# Tuning an antibody Fv against a Thermococcus HPr domain-containing protein

A helical glutamate, hemmed in by a leucine, a serine and an arginine from the antibody's light chain, was the most distinctive residue of this site. It belonged to an HPr domain-containing protein from Thermococcus, of which the sequence here may be a single domain. All structures and binding changes below were computational predictions, not experimental observations.

Target: MKIRKKVVVKNPEGLHARPASELVKALLGVSSEVYIVYKGMKANAKSILNILSLGVDPGAEVEVIVSGEDAEKVIEIVEGILDGEAKK

Starting Fv: VH: EVQLVESGGGLVQPGGSLRLSCAASGFTSSFYANHWVRQSPGKGLEWVARIFGYAGTTRYADSVKGRFTISADTSKNTAYLQMNSLRAEDTAIYYCSRTDLKEKPPREYWGQGTLVTVSS VL: DIQMTQSPILLSASVGDRVTITCRASQDVDYLLAWYQQRTNGSPRLLIYSASKLESGVPSRFSGSRSGTDFTLTISSLQPEDEADYYCQQRFELPRTFGAGTKVEIK

Here is the predicted structure of the unmutated complex.
């Protein structure tokens, strides 16, 4: 199953070092393929170096592409990371 | 065995406040989504709010934004819905729903619901 | 918000019948569509997620399918315990929105 969805990055740090690291950690053990597309560049979301090369700032719109059996749940994980800092 | 138990419902006057609890026993994952969904005769099933357990990020339905606050206490394995400035249209059975986002196979859990009645 | 139009509102059938319930989304929701069962005085129970995937513990007589923005829940051989209300829900965006429901009665 393949899901393709446009997502606005609401995380106040965008997709820089800390959110990028959290995304890679959140995807550990996930068998689905996960890509983020930004300004025509496609990054493997399981590679911190690939994510960082995109240069995604807060408020940017990215496309998230998930391919695999668990695609629905994996996209929820990605959106959770991109949604920003917790309000307690 | 995972169980969700809602509590804190009751009768309250318009403008009042209630705090709902959703105690999750047997749940061990930090990668979860916790939703509140309410059900009323007039509007049927209606999504209310979500907290993403790992990052703590929250989202709300427009009808409750600014009045309701969803939160989670990891030490108690419990999620909450603080409901302020209650209105008659908030009268409903409130269900807690939780999904383990990394469980294989994926599982979605629901509680029994707790009734909130807002009436003068 | 995405509106989910569900039909029929009421369905009366006999034990052993094949039952079909439909749900139409007002815009594309990809495969992010769920079906719920709710028995009288019960809470919602997830049957189908991702349009066609069976939740753990759900009998195989339940199935789901998609054609564009039209979604179908099928019960291949209706059982007495299947008497309930059924709801579709889109999970493509927040707010997640539900259909108005279909009551399935055993006649």
């Amino acid at each position: 199953m393949k899901i393709r969805k446009k997502v606005v990055v609401k995380n106040p740090e965008g997709l820089h070092a800390r959110p990028a690291s959290e995304l890679v950690k959140a995807l550990l053990g996930v068998s689905s393929e996960v890509y983020i597309v930004y300004k025509g560049m496609k990054a493997n979301a399981k590679s911190i170096l690939n994510i960082l090369s995109l240069g995604v700032d807060p408020g940017a719109e990215v496309e998230v592409i998930v391919s695999g059996e668990d695609a629905e749940k994996v996209i929820e994980i990605v959106e959770g990371i991109l949604d920003g800092e917790a309000k307690k | 065995e995972v169980q969700l138990v809602e509590s804190g419902g009751g009768l309250v006057q318009p403008g009042g406040s209630l705090r709902l609890s959703c105690a999750a026993s047997g749940f061990t994952s930090s990668f979860y989504a916790n939703h509140w969904v309410r059900q009323s005769p007039g509007k049927g099933l209606e999504w209310v709010a979500r907290i993403f357990g790992y990052a703590g990020t929250t989202r709300y339905a427009d009808s409750v934004k600014g009045r309701f606050t969803i939160s989670a206490d990891t030490s108690k394995n419990t999620a909450y819905l603080q409901m302020n400035s209650l209105r008659a249209e908030d009268t409903a059975i409130y269900y807690c729903s939780r999904t383990d986002l990394k469980e294989k196979p994926p599982r979605e859990y629901w509680g029994q619901g707790t009734l909130v009645t807002v009436s003068s | 918000d995405i509106q989910m139009t569900q039909s029929p509102i009421l369905l009366s059938a006999s034990v052993g019948d094949r039952v079909t319930i439909t749900c139409r989304a007002s815009q594309d929701v990809d495969y992010l569509l769920a079906w719920y069962q709710q028995r009288t005085n019960g809470s919602p129970r997830l049957l189908i997620y991702s349009a066609s995937k069976l939740e753990s513990g759900v009998p195989s007589r339940f199935s789901g399918s998609r054609s564009g923005t039209d979604f179908t829940l099928t019960i291949s051989s209706l059982q007495p315990e299947d008497e309930a209300d059924y709801y579709c829900q889109q999970r493509f965006e927040l707010p997640r929105t539900f259909g108005a429901g279909t009551k399935v009665e055993i006649k």

Numbering runs sequentially along each chain, without an antibody scheme. Binder residues are marked heavy or light, and "the parent" means the best design so far.

In the starting model, the light chain covered that glutamate, target E72, along with target E76 and the N-terminal strand. The heavy chain lay across target A26, I77 and I81 and reached target D83.

## 1. Heavy A55L / light R91Q

Predicted affinity fell sharply with heavy A55L/light R91Q. In the parent, heavy A55 in CDR-H2 only grazed target G80 and A86, while light R91 in CDR-L3 formed a salt bridge with target E72. The mutant could not be placed reliably. Losing the bridge was a plausible cause, but the bulkier leucine may have contributed.

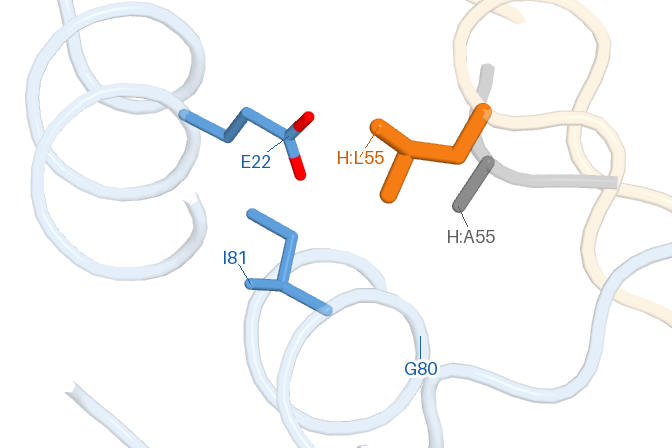
Heavy A55L near target E22, G80 and I81, with the old side chain gray, the new one orange and target residues blue. Dashes in these pictures mark polar contacts in a single prediction; the text counts only contacts that most of the models share.

## 2. Heavy G56A / light S50A

The calculation strongly disfavored heavy G56A/light S50A. Light S50 in CDR-L2 had rested against target M1 and hydrogen-bonded to target E72 through both backbone and side chain, whereas heavy G56 hardly reached target K87. No dependable pose emerged. Alanine lacks the serine hydroxyl, which suggested one explanation, though replacing glycine can also strain a loop.

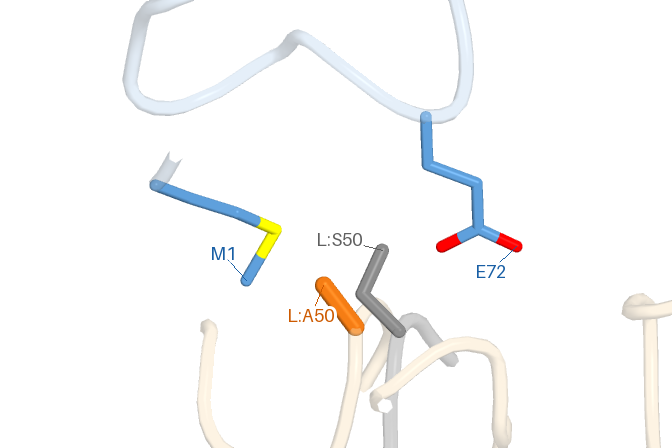
Light S50A beside target M1 and E72.

## 3. Heavy N34D/K104S

Heavy N34D/K104S lowered predicted affinity. Heavy position 34 had no lasting target contact before or after, and heavy S104 gave up the lysine's faint contact with target D70. The pose shifted: heavy F31 and A33 gained packing, but heavy F52 left target I77, heavy L101 left target K73, and heavy T57 lost its hydrogen bond to the target G80 backbone. Both mutations made the binder more negative, perhaps a poor match for the acidic residues of the site.

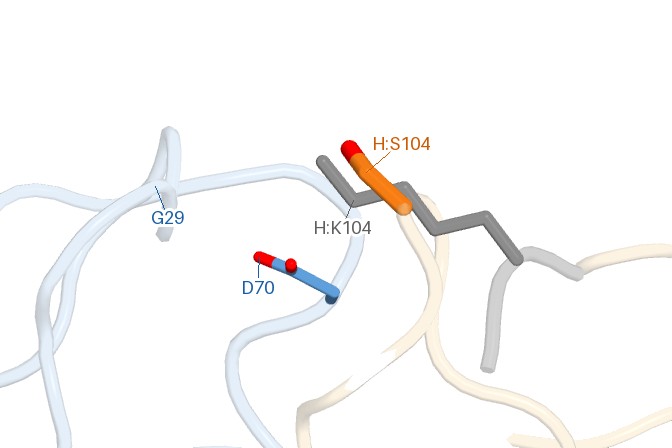
Heavy K104S with target G29 and D70.

## 4. Light S50E

On its own, light S50E caused a large fall in predicted affinity. The glutamate still lay against target M1 and hydrogen-bonded to the backbone of target E72, but it brought a negative charge close to target D70 and E72. Repulsion in place of the serine's hydrogen bonds was the likely problem.

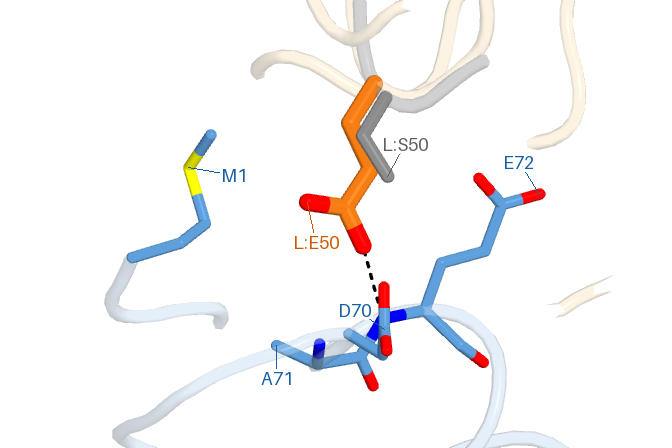
Light S50E among target M1, D70, A71 and E72.

## 5. Light R91V

Light R91V was disfavored by the calculation. Valine only brushed target E72, where arginine had made a salt bridge. The mutation also removed a positive charge from beside target K73, and heavy Y54 gained packing on target A26, so the bridge appeared to be worth more than those compensations.

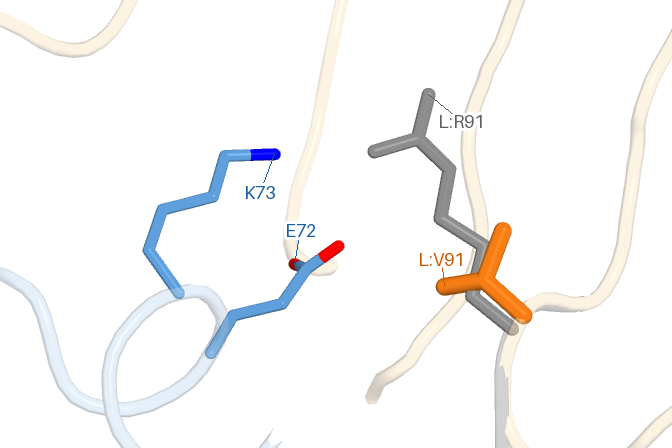
Light R91V next to target E72 and K73.

## 6. Heavy T58I / light Y31Q

With heavy T58I/light Y31Q, predicted affinity fell. Light Q31 in CDR-L1 kept the tyrosine's contact with target M1 and added a hydrogen bond to the target K2 backbone, while heavy position 58 stayed off the interface. Elsewhere, heavy H35 gained a hydrogen bond to target E76, but CDR-H3 lost packing on target K73 and I77. These mixed changes did not clearly explain the result.

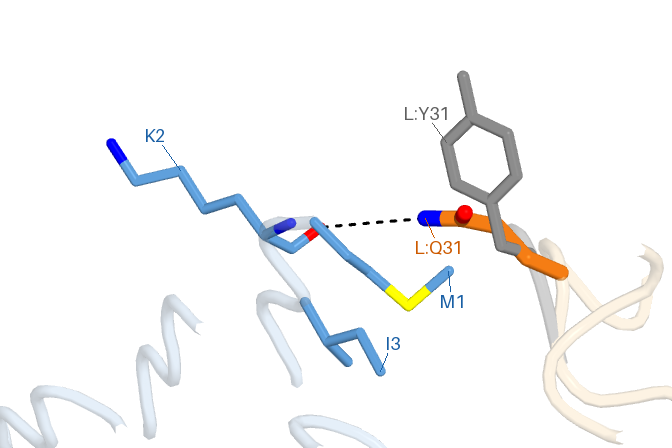
Light Y31Q alongside target M1, K2 and I3.

## 7. Heavy R59M / light R96V

Heavy R59M/light R96V sent predicted affinity steeply down. Both arginines had formed salt bridges, heavy R59 with target D83 and light R96 with target E76, and hydrophobic replacements could not supply that pairing. Any relief of the repulsion between heavy R59 and target K10 seemed insufficient. The mutant had no trustworthy pose, and the cost of each mutation remained unknown.

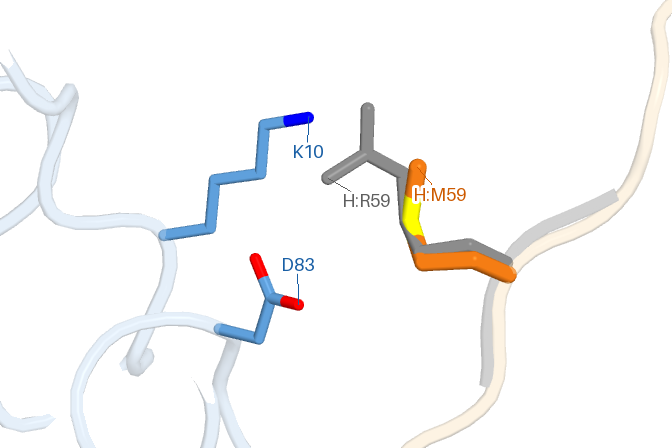
Heavy R59M laid onto the earlier design's pose, with target K10 and D83.

## 8. Heavy A55L / light L32K

Heavy A55L/light L32K was heavily disfavored by the calculation. Light L32 had sat against target I3 and E72, and the mutant's binding geometry was unresolved. Lysine might seem a natural partner for the glutamate, but it may have put a charge against the isoleucine. Heavy A55L had also appeared in mutant 1 and was never tested alone, so it remained a suspect too.

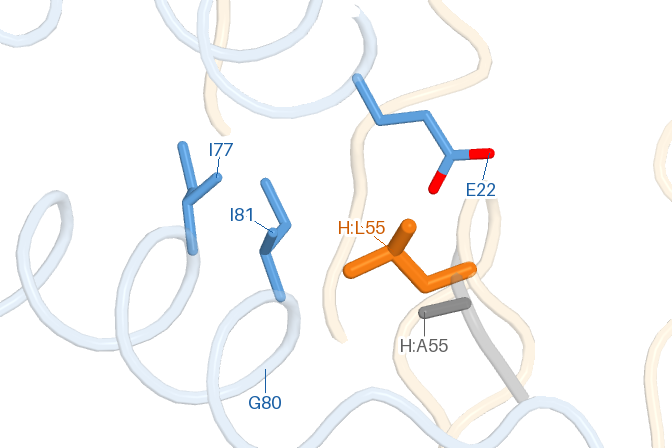
Heavy A55L with target E22, I77, G80 and I81.

## 9. Light L32M/S50H

A steep fall in predicted affinity followed light L32M/S50H. Both parent residues had contacted target E72, and the mutant settled into no reliable arrangement. A histidine ring may have been too large for the serine's place between target M1 and E72, although the methionine's effect could not be separated out.

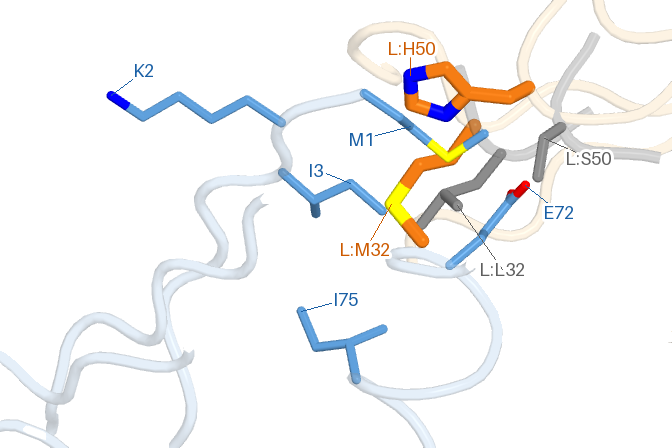
Light S50H and L32M amid target M1, K2, I3, E72 and I75.

## 10. Light D30Q

Predicted affinity rose with light D30Q, and this mutant became the parent. The aspartate in CDR-L1 had only skimmed target K2, I3 and R4, whereas glutamine hydrogen-bonded to the backbone of target R4. Its extra reach and its amide, which can donate a hydrogen bond, probably suited the exposed strand. Light K53 also gained a bond to the target E69 backbone. The heavy F52, T57 and L101 contacts lost in mutant 3 disappeared here too, suggesting that they were dispensable.

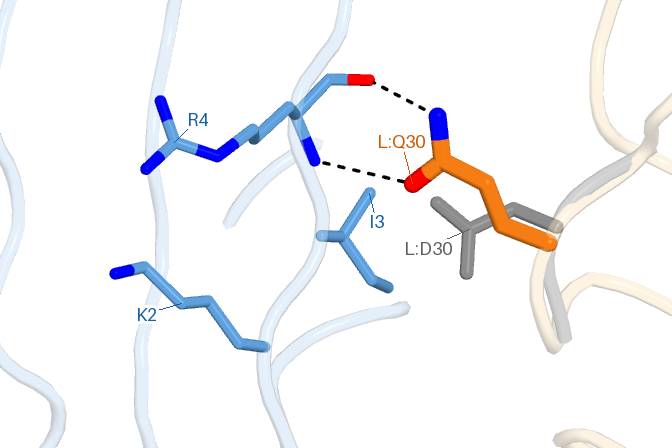
Light D30Q beside target K2, I3 and R4.

## 11. Heavy A55V/T57A

The calculation favored heavy A55V/T57A over the new parent, and both mutations were carried forward. Heavy V55 made only glancing contacts, now including target I81 and G84. Heavy A57 stayed against target D83 but lost the threonine's packing on target G84. Further away, light F92 gained packing on target K5, and light K53 lost its new hydrogen bond. CDR-H2 may have fitted better, but the contacts offered no clear reason, and neither mutation was tested separately.

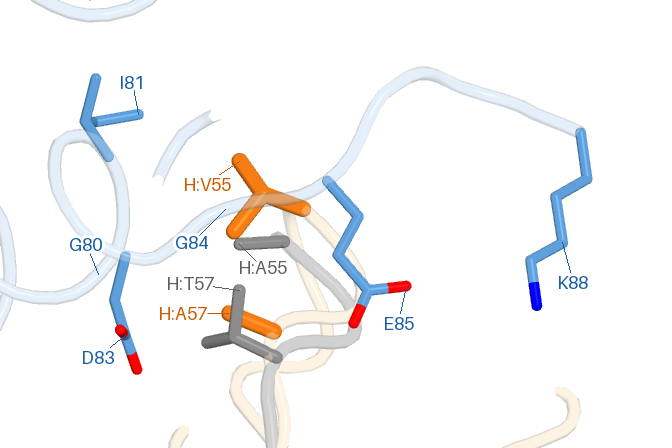
Heavy T57A and A55V with target G80, I81, D83, G84, E85 and K88.

## 12. Heavy L101R / light R91Q

Heavy L101R/light R91Q dropped predicted affinity far below the parent's. In CDR-H3, heavy L101 had leaned on target E76 and I77; arginine lay against target K73 and I77 without forming a salt bridge. Light Q91 lost the bridge to target E72, and heavy Y54 and K102 lost hydrophobic contacts. Every replacement of light R91 had fared poorly, consistent with a need for its charge, though heavy R101 may have added to the cost.

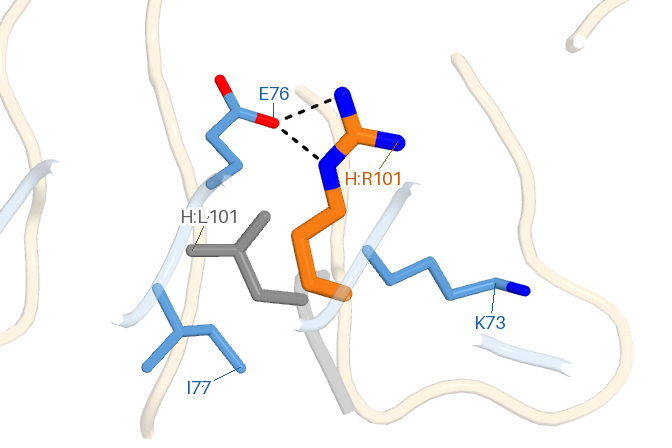
Heavy L101R against target K73, E76 and I77.

## 13. Heavy F31L

Heavy F31L left predicted affinity essentially unchanged and was not kept. Leucine in CDR-H1 preserved the contact with target A26 and also reached target I77. Heavy F52 gained packing on target I77 and I81, and heavy Y54 on target E22, while heavy K102 lost its packing on target A26. The aromatic ring seemed unnecessary, yet the added contacts brought no net benefit.

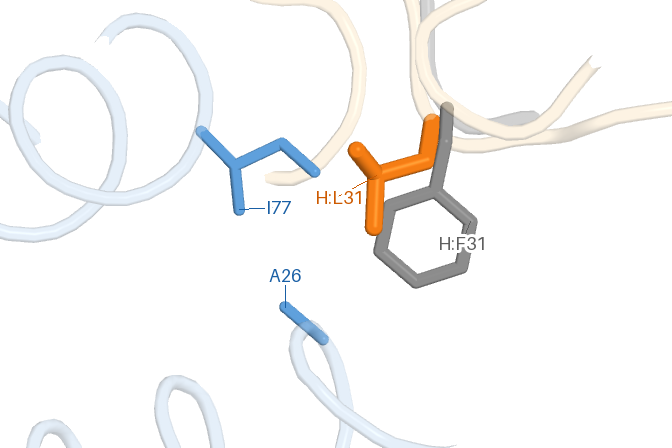
Heavy F31L near target A26 and I77.

## 14. Heavy F31I/P106Y

Heavy F31I/P106Y raised predicted affinity and became the parent. Like leucine, heavy I31 touched both target A26 and I77, and heavy F52 again gained target I77 and I81. Heavy Y106 in CDR-H3 lay against target K73, as proline had. Heavy Y54 gained a hydrogen bond to the target E22 backbone, and target K73 was no longer close to light R91 or packed against heavy T99. The branched isoleucine, the larger tyrosine surface or eased charge repulsion could each have helped.

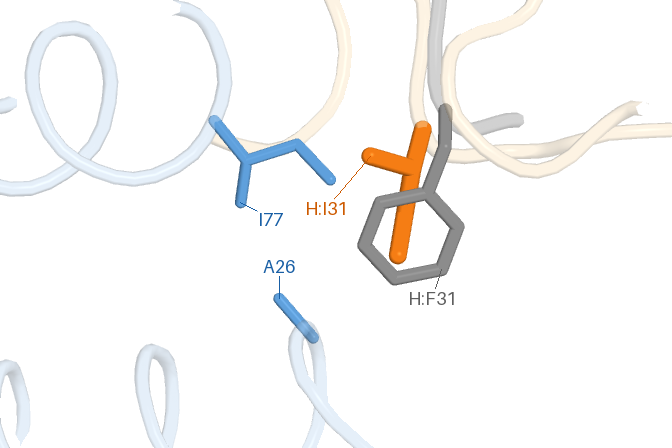
Heavy F31I near target A26 and I77.

## 15. Heavy H35R/R59P

The calculation disfavored heavy H35R/R59P, so the parent stood. Heavy R35 turned a hydrogen bond with target E76 into a salt bridge, but heavy P59 lost contact with target K10 and D83. Heavy R50 also lost its bridge to target D83, and heavy F52 came away from target I77 and I81. Proline may have distorted CDR-H2, or the larger residue at heavy position 35 may have displaced it.

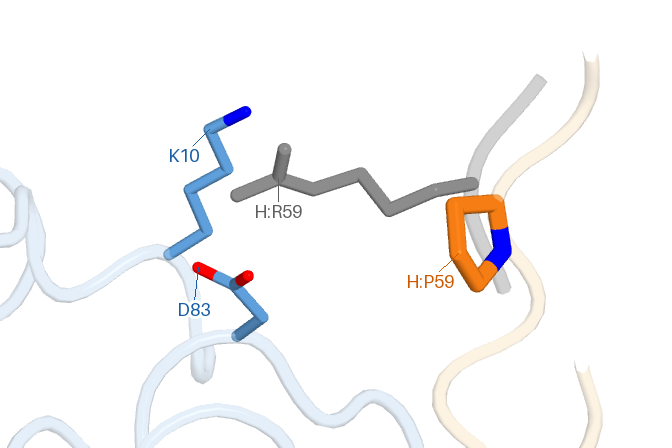
Heavy R59P with target K10 and D83.

## The resulting design and what the target wants

The best design was mutant 14, carrying heavy F31I/A55V/T57A/P106Y and light D30Q. Its predicted affinity was far above that of the starting Fv, and its interface was modelled with confidence.

Final Fv: VH: EVQLVESGGGLVQPGGSLRLSCAASGFTSSIYANHWVRQSPGKGLEWVARIFGYVGATRYADSVKGRFTISADTSKNTAYLQMNSLRAEDTAIYYCSRTDLKEKPYREYWGQGTLVTVSS VL: DIQMTQSPILLSASVGDRVTITCRASQDVQYLLAWYQQRTNGSPRLLIYSASKLESGVPSRFSGSRSGTDFTLTISSLQPEDEADYYCQQRFELPRTFGAGTKVEIK

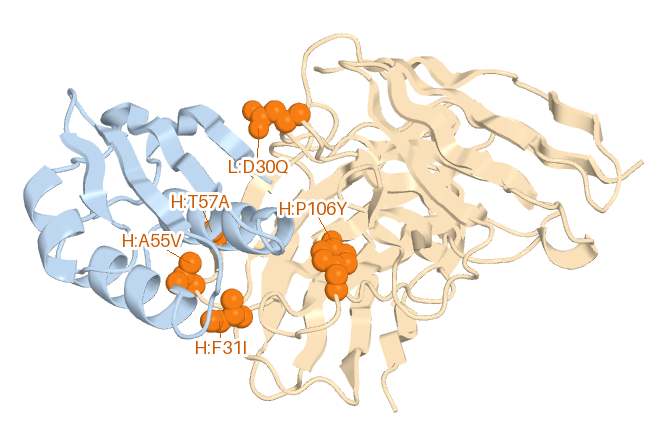
The whole final complex, with the target pale blue, the binder pale orange and side chains that differ from the start as orange spheres.

The predictions favored positive partners for the target's acidic residues: light R91 for target E72, light R96 for target E76, and heavy R50 and R59 for target D83. The evidence was cleanest around target E72, where single mutations supported both the arginine and a small, neutral hydrogen-bonding residue at light position 50.

Over target A26, I77 and I81, the favored design placed hydrophobic side chains at heavy positions 31, 52, 54 and 101. At the edges, the calculation preferred an amide that reached the target backbone from light position 30, and two heavy-chain pairs: V55 with A57, and I31 with Y106.

The changes to avoid, by these predictions, were adding negative charge near target D70 and E72, removing the bridging arginines, and replacing light S50. Leucine at heavy position 55, proline at heavy position 59 and substitutions of light L32 also looked risky, although each appeared only alongside another mutation.